# Tuning a helical minibinder against kinesin light chain

The target was a kinesin light chain sequence from the leotiomyceta fungi, possibly a single domain of the protein: MANLASTYWNQGRWDDAEKLEVQVLETRKTKLGSDHPDTLTSMHNLAFTLQSQARHVEAHTLMEKWFQSRQQVLGKQHPYTQSSFDTLNGWRAEYSCNGCIVS

The starting design was this 92-residue minibinder: SPSLNLTPEQQDIRDLALLMIRIVEAVKKGDKEEAEKAKKEIMEIMKKYPQKKDRVETRVRTVILIAEMPELADEAIEDLRKFAEKVLKEAQ

Co-folded model of the target and the binder:
């Protein structure tokens, strides 16, 4: 199911990808918990699909939760936590408005 | 004036937006029964719009997952308002 979602995403079929990614994320949350690495991977994938749909506030919301959970589970110095931090900061910089500049 | 008189479809879009906000508030309170009831009401409305039914159901499920992050619930309500505006534009 996750592989089919990636195929849909690569074809630009973001609504179809979202449908599968939501199912995977719901199942993983219930069976594995919200902080499990596979659940966090599903959360990250959904955030990128929402970003591709121009649903930036929803995507940022998921990405912030993903980052908080990853930092808590892996620690600040883990390479995946560092790459997560870089991704989140890149999104913040791209979508900051001039009147809402965060220093 | 046409902007003041809602068509049946525009009334349904307004009702969908109100129901989605109702879901977010129910999730904030931990009221799973109220959230599920509102979801069922959305899907009952969507029987009238079968070509859009799957997309709306998916977005409801996405919104529920986001609203389960209570520190971000107010942002989810704002996104729901923007979602409702997008759905209204698609009804044109």
């Amino acid at each position: 199911m996750a592989n089919l979602a990636s195929t849909y995403w690569n074809q630009g079929r973001w609504d179809d990808a979202e449908k599968l990614e939501v199912q995977v994320l719901e199942t993983r949350k219930t069976k594995l918990g919200s902080d499990h690495p596979d659940t966090l991977t599903s959360m990250h994938n959904l955030a990128f699909t929402l970003q591709s749909q121009a649903r930036h506030v929803e995507a940022h919301t998921l990405m912030e939760k993903w980052f908080q959970s990853r930092q808590q589970v892996l620690g600040k110095q883990h390479p995946y936590t560092q790459s997560s931090f870089d991704t989140l900061n890149g999104w913040r910089a791209e979508y900051s408005c001039n009147g809402c500049i965060v220093s | 004036s046409p902007s003041l008189n809602l068509t049946p479809e525009q009334q349904d879009i307004r009702d969908l937006a109100l129901l989605m906000i109702r879901i977010v508030e129910a999730v904030k309170k931990g009221d799973k029964e109220e959230a599920e009831k509102a979801k069922k009401e959305i899907m009952e409305i969507m029987k009238k719009y079968p070509q859009k039914k799957d997309r709306v159901e998916t977005r409801v499920r996405t919104v529920i997952l986001i609203a389960e992050m209570p520190e971000l619930a107010d942002e989810a309500i704002e996104d729901l308002r923007k979602f409702a505006e997008k759905v209204l534009k698609e009804a044109q």

The site lay mostly on the target's helices. One side offered Asp15, Glu18, Lys19, Glu26 and Lys29, with nonpolar Val22 and Leu25 among them. Beside these lay Met43, Leu50, a loop carrying Arg55, and a stretch from Val57 to Lys65. The binder laid its third helix across this surface, with further contacts from the following loop and fourth helix.

All structures and binding outcomes here are predictions from modeled interfaces, not measurements. In each round, a script made one or two substitutions in the best design so far, the current lead.

## The third helix and its neighbors

Round 1 combined T62I and E68M, and predicted binding was sharply reduced. The binder's Thr62 had hydrogen-bonded to target Glu18 while resting against target Leu50, and its Glu68 had formed a salt bridge with target Lys29. Isoleucine has no hydroxyl and methionine no charge, so neither side chain could keep the polar interaction. The variant had no reliable placement on the target, though the blame could not be divided between the two changes.

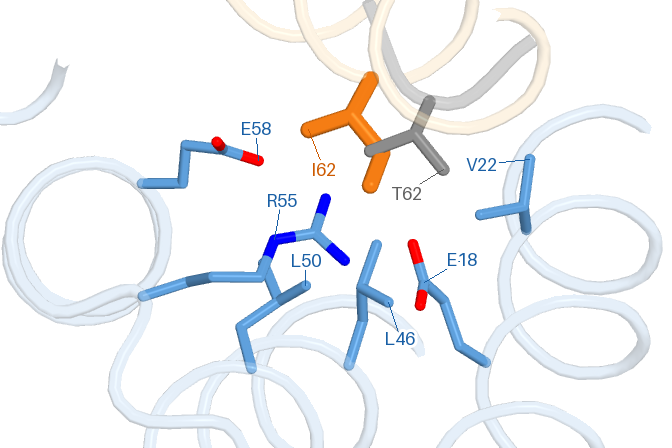
T62I is shown near target Glu18, Leu50 and Glu58, with the old side chain in gray, the new one in orange and target residues in blue. In every panel, a dashed line is a polar contact in that particular model; the discussion ignores those that don't recur across predictions.

With E71G and E75V in round 2, predicted binding was essentially unchanged. The binder's Glu71 had only grazed target Lys65 and Gln68, and its Glu75 had brushed target Thr61. Gly71 made no lasting contact, Val75 skimmed target Val57 and Thr61, and binder Leu72 picked up target Lys65. These peripheral glutamates seemed to contribute little, and the starting design remained the current lead.

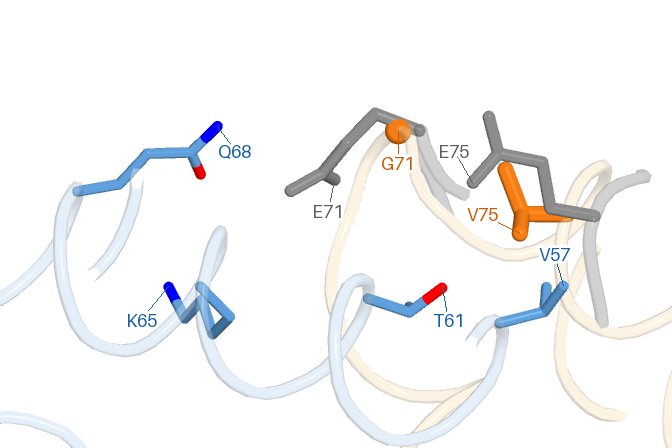
E75V and E71G are shown with target Val57, Thr61, Lys65 and Gln68.

Round 3 paired T58Q with E75S and was predicted to impair binding severely. The binder's Thr58 had nestled against target Glu18 and Lys19, whereas its Glu75 was marginal and had already tolerated valine. That made the longer glutamine at 58 the likelier culprit, perhaps because it did not fit where compact threonine had. The pair did not isolate it, however, and the pose was too uncertain to show new contacts.

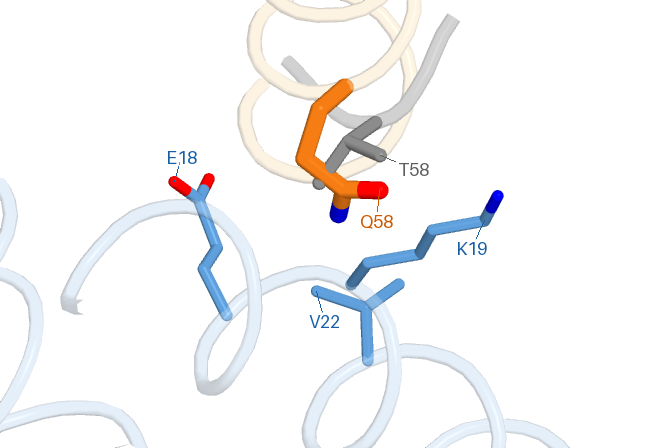
T58Q is shown beside target Glu18, Lys19 and Val22.

R59Q and I66T, in round 4, were expected to reduce affinity greatly, and no dependable complex emerged. The binder's Arg59 had leaned on target Arg55 despite their shared positive charge, and its Ile66 had sat among target Glu58, Thr61 and Leu62. Glutamine removed the like-charge pairing but also shortened the side chain, while threonine offered less nonpolar surface than isoleucine. Lost packing at either position could have outweighed any electrostatic relief.

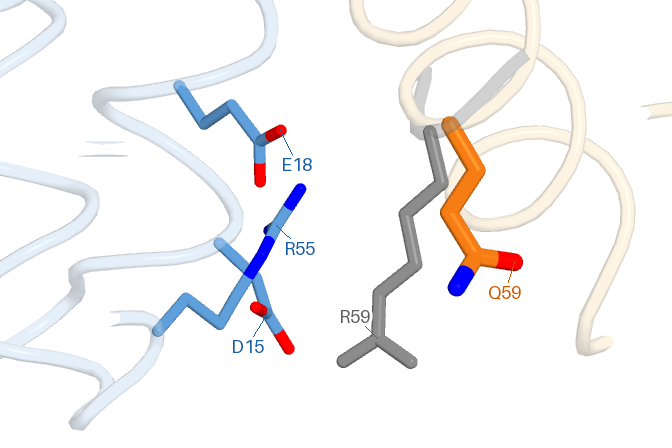
R59Q is shown near target Asp15, Glu18 and Arg55, with the variant overlaid on the earlier design's pose.

Round 5 tested R61D alone, and predicted binding was reduced. The binder's Arg61 had lain across target Val22 and made a salt bridge with target Glu26. Aspartate is much shorter and carries the same charge as that glutamate, so attraction probably turned into repulsion. The model could no longer place the binder with confidence.

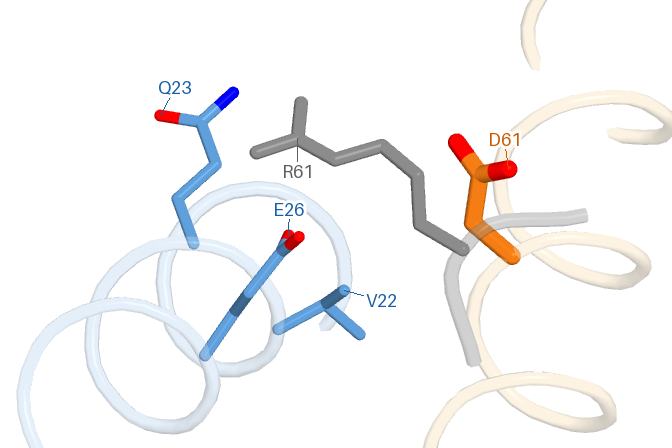
R61D is shown with target Val22, Gln23 and Glu26.

## Along the helix and around the turn

In round 6, L72V with D79L was predicted to impair binding heavily. Leu72, in the binder's loop, had touched target Thr61. Asp79, on its fourth helix, had rested on target Val57, close to the like charge of target Glu58. Leucine might seem a good partner for a valine, yet the variant found no convincing pose. The old contacts did not explain so large a loss, and neither change was tested alone.

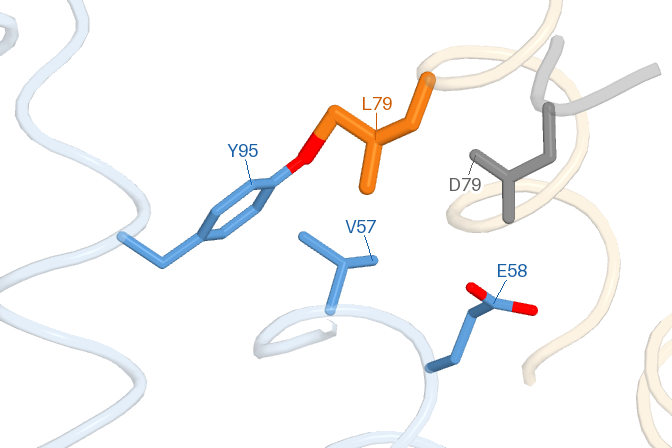
D79L is shown near target Val57, Glu58 and Tyr95.

Round 7 brought L65E and D79R, which together were expected to reduce affinity. The binder's Leu65 had packed against target Leu25 and Glu26, so a glutamate there put a negative charge beside both a nonpolar group and another acid. Arginine at 79 could in principle have paired with target Glu58, but the placement was too uncertain to reveal any such bridge.

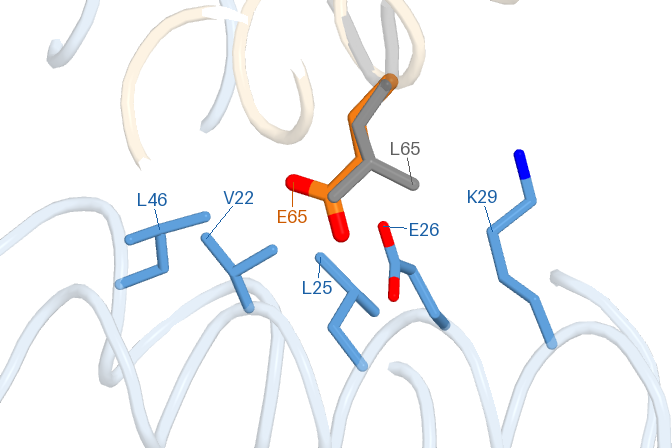
L65E is shown with target Val22, Leu25, Glu26 and Lys29, the variant superimposed on the earlier design's pose.

Predicted binding fell steeply in round 8, with R61L and I66E. Leucine at binder position 61 might have covered target Val22, but it could not replace arginine's salt bridge to target Glu26. Glutamate at 66 brought a charge to where isoleucine had met target Leu62, Thr61 and the acidic Glu58. Both were plausible liabilities, and no trustworthy pose was available to separate them.

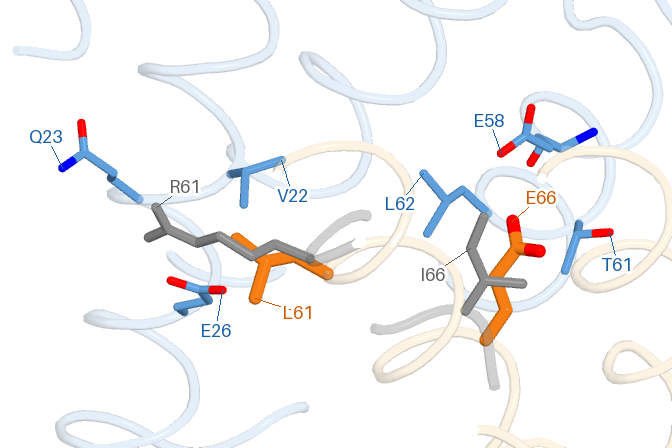
I66E and R61L are shown on the earlier design's pose, near target Val22, Glu26, Glu58, Thr61 and Leu62.

Round 9 introduced E68D and D79P and left predicted binding about the same. The binder's Asp68, though shorter than glutamate, still formed the salt bridge with target Lys29, suggesting that charge mattered more than length there. Its Pro79 kept the contact with target Val57 and removed the like charge near target Glu58, without a net gain for the pair. Neither substitution was carried forward.

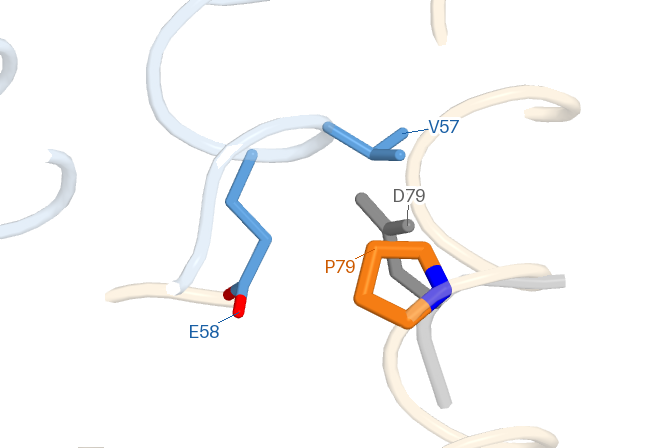
D79P is shown beside target Val57 and Glu58.

R61Q and I66L followed in round 10 and were predicted to impair binding greatly, leaving the binder without a settled position. Glutamine lacks the charge that binder Arg61 had offered target Glu26. Leucine is as nonpolar as isoleucine but branches farther from the backbone, which may have altered the fit against target Glu58, Thr61 and Leu62. Every variant at 61 or 66 had lost ground, although 66 had only been changed alongside another position.

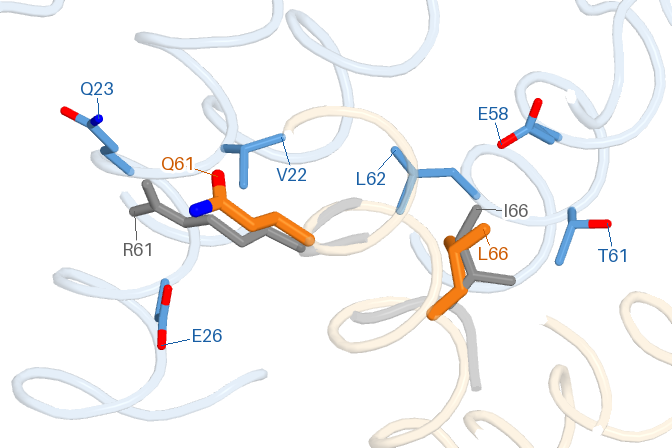
I66L and R61Q are shown with target Val22, Glu26, Glu58, Thr61 and Leu62.

Round 11 took L65E by itself, and it was expected to reduce affinity. As in round 7, leucine's contacts with target Leu25 and Glu26 gave way to an uncertain pose. This substitution was therefore enough to cause a loss without D79R, probably because that patch suited a hydrocarbon better than an acid.

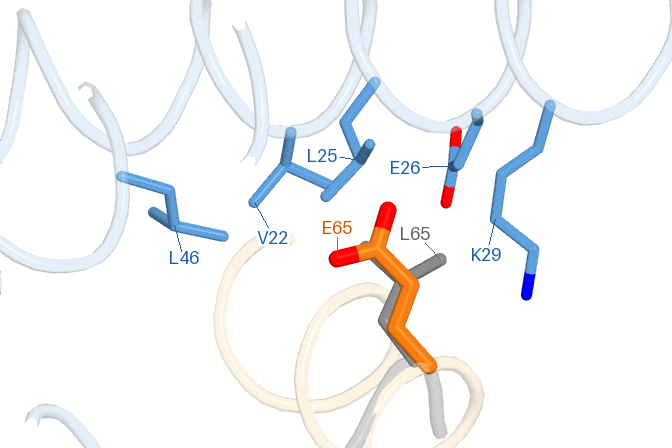
L65E is shown on the earlier design's pose, near target Val22, Leu25, Glu26 and Lys29.

## The loop and the flanking helices

Round 12 made the single substitution P70V, which was predicted to improve binding substantially. Pro70, in the binder's loop, had made no consistent contact, whereas Val70 packed against target Thr61 and Lys65. The pose shifted too. Binder Met69 reached target Lys29 and binder Glu75 reached target Val57, while binder Arg61, Ile66 and Leu72 drew away from target Val22, Glu58 and Thr61, respectively.

Valine probably helped by laying its methyl groups against the threonine and the lysine's hydrocarbon stem. Removing proline's backbone constraint may also have let the loop settle differently. This variant became the current lead.

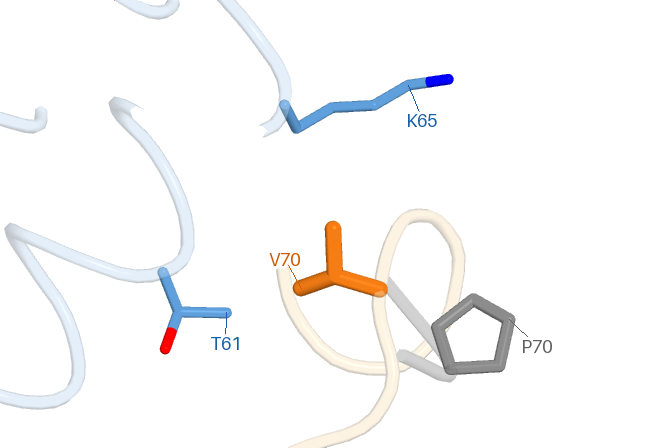
P70V is shown with target Thr61 and Lys65, the old binder overlaid on the new pose.

In round 13, I13M and D79E were added to that design, and predicted binding was reduced. Position 13, on the binder's first helix, had no stable contact with the target before or after. Glu79 packed on target Val57, which Asp79 had only brushed in the new pose. Binder Arg61 and Ile66 regained target Val22 and Glu58, binder Met69 added target Leu25, and binder Glu75 lost target Val57. These contacts did not account for the decline.

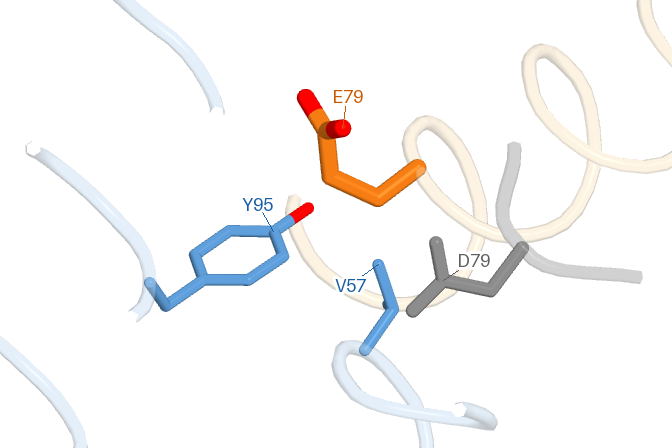
D79E is shown near target Val57 and Tyr95, with the old binder placed on the new pose.

I13M alone, in round 14, was expected to reduce affinity sharply. Met13 again stayed clear of the target. Binder Ile66 gained target Glu58, binder Met69 gained target Leu25, and binder Glu75 lost target Val57, none of which explained the size of the drop. An indirect effect on the binder's own helix packing was one possibility. Since the loss had been smaller in round 13, D79E appeared to have softened it.

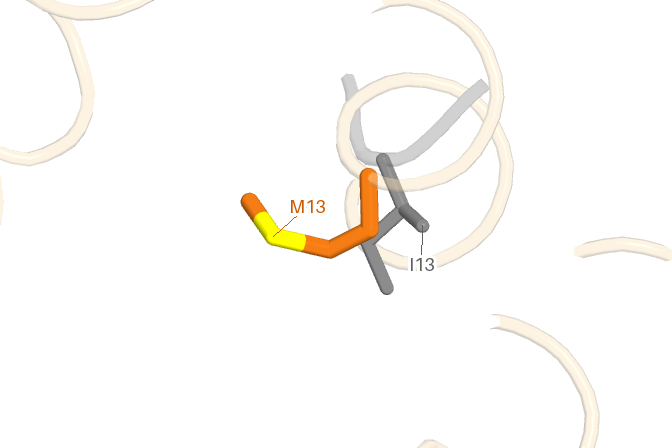
I13M is shown, with no target residue near enough to be drawn.

Round 15 joined L72N to D79E and was predicted to improve binding. Binder Leu72 had been out of regular contact since the pose shifted, and Asn72 was too. The longer Glu79 packed against target Val57 and Glu58, where aspartate had only skimmed the valine. Binder Arg61, Ile66 and Met69 also picked up target Val22, Glu58 and Leu25, respectively.

Extra reach at 79 may have outweighed the nearby like charge, consistent with rounds 13 and 14, though a contribution from L72N could not be excluded. Both substitutions entered the current lead.

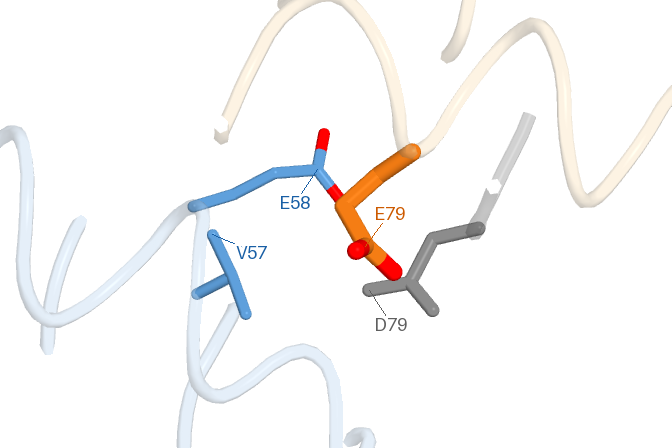
D79E is shown beside target Val57 and Glu58.

## The end of the third helix

Round 16 applied the reversion V70P, and predicted binding was greatly reduced. Valine's packing on target Thr61 and Lys65 disappeared, and proline supplied no lasting replacement. The neighboring binder Met69 left target Leu25 and Lys29 for target Leu62 and Lys65. This mirrored round 12 and suggested that position 70 both made its own contacts and helped to position the methionine. Val70 stayed in the current lead.

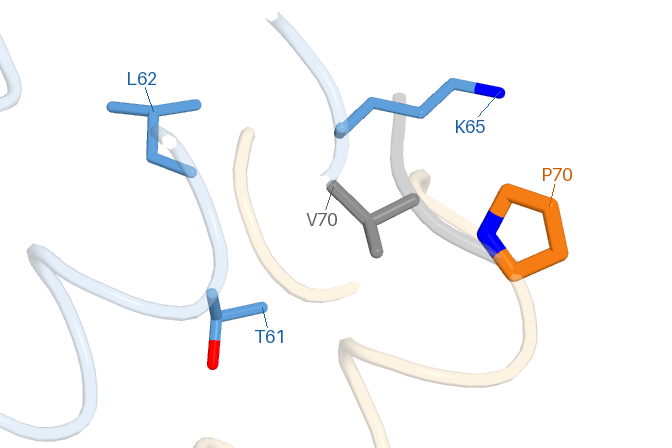
V70P is shown with target Thr61, Leu62 and Lys65.

L65I and K89E, in round 17, were expected to enhance affinity. By then the binder's Leu65 touched target Val22, Leu25, Glu26 and Lys29. Ile65 kept all but Val22, which binder Arg61 also lost, and position 89 had no steady contact as either lysine or glutamate. Unlike the glutamate tried earlier, isoleucine kept position 65 nonpolar, but the contacts did not explain the gain, and neither substitution could take sole credit. Both were kept.

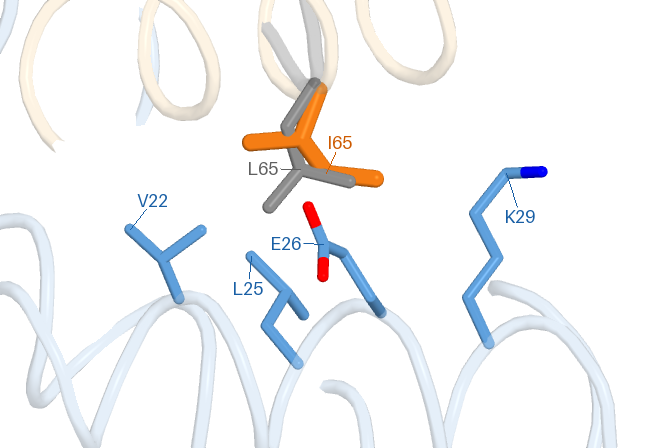
L65I is shown with target Val22, Leu25, Glu26 and Lys29.

## The assembled interface

The round 17 design was the best overall, carrying L65I, P70V, L72N, D79E and K89E. Its interface was modeled with confidence, and its predicted binding was greatly improved over the start.

Its sequence was: SPSLNLTPEQQDIRDLALLMIRIVEAVKKGDKEEAEKAKKEIMEIMKKYPQKKDRVETRVRTVIIIAEMVENADEAIEELRKFAEKVLEEAQ

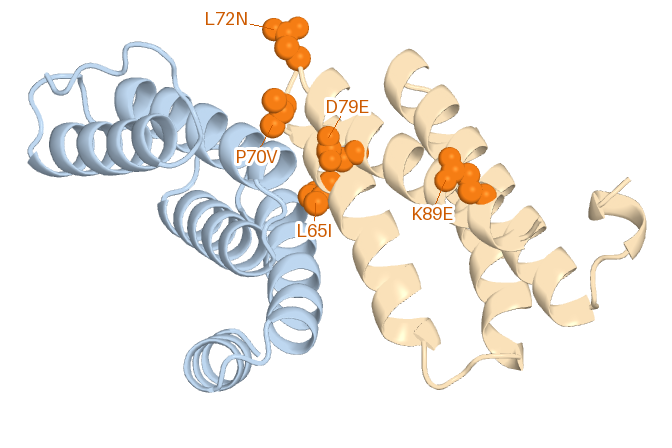
The whole final complex is shown with the target in pale blue, the binder in pale orange and the side chains that differ from the start as orange spheres.

## What this target wants

The predictions favored a helix whose charges complemented the target's: binder Asp54 opposite target Lys19, Arg61 opposite target Glu26, and an acid at 68, glutamate or aspartate, opposite target Lys29. Binder Thr58 lay against target Glu18 and Lys19, and binder Thr62 hydrogen-bonded to target Glu18 while touching target Leu50. The binder's Arg55 and Arg59 rested on target Asp15 and Arg55. Of these positions, 54 and 55 were never varied, and only 61 was varied alone.

Farther along, the models favored nonpolar side chains. Binder Ile65 met target Leu25, Glu26 and Lys29, Ile66 met target Glu58 and Leu62, and the unvaried Met69 spanned target Leu25, Lys29, Ser34 and Met43. The clearest gain came from valine at 70, against target Thr61 and Lys65. On the binder's fourth helix, Ala76 touched target Glu58 and Thr61, and glutamate at 79 reached target Val57 and Glu58.

The predictions argued against proline at 70, an acidic side chain at 61 or 65, and methionine at 13, even though that position lay off the interface. Paired substitutions also advised caution in replacing the binder's Thr58, Arg59, Thr62 or Ile66.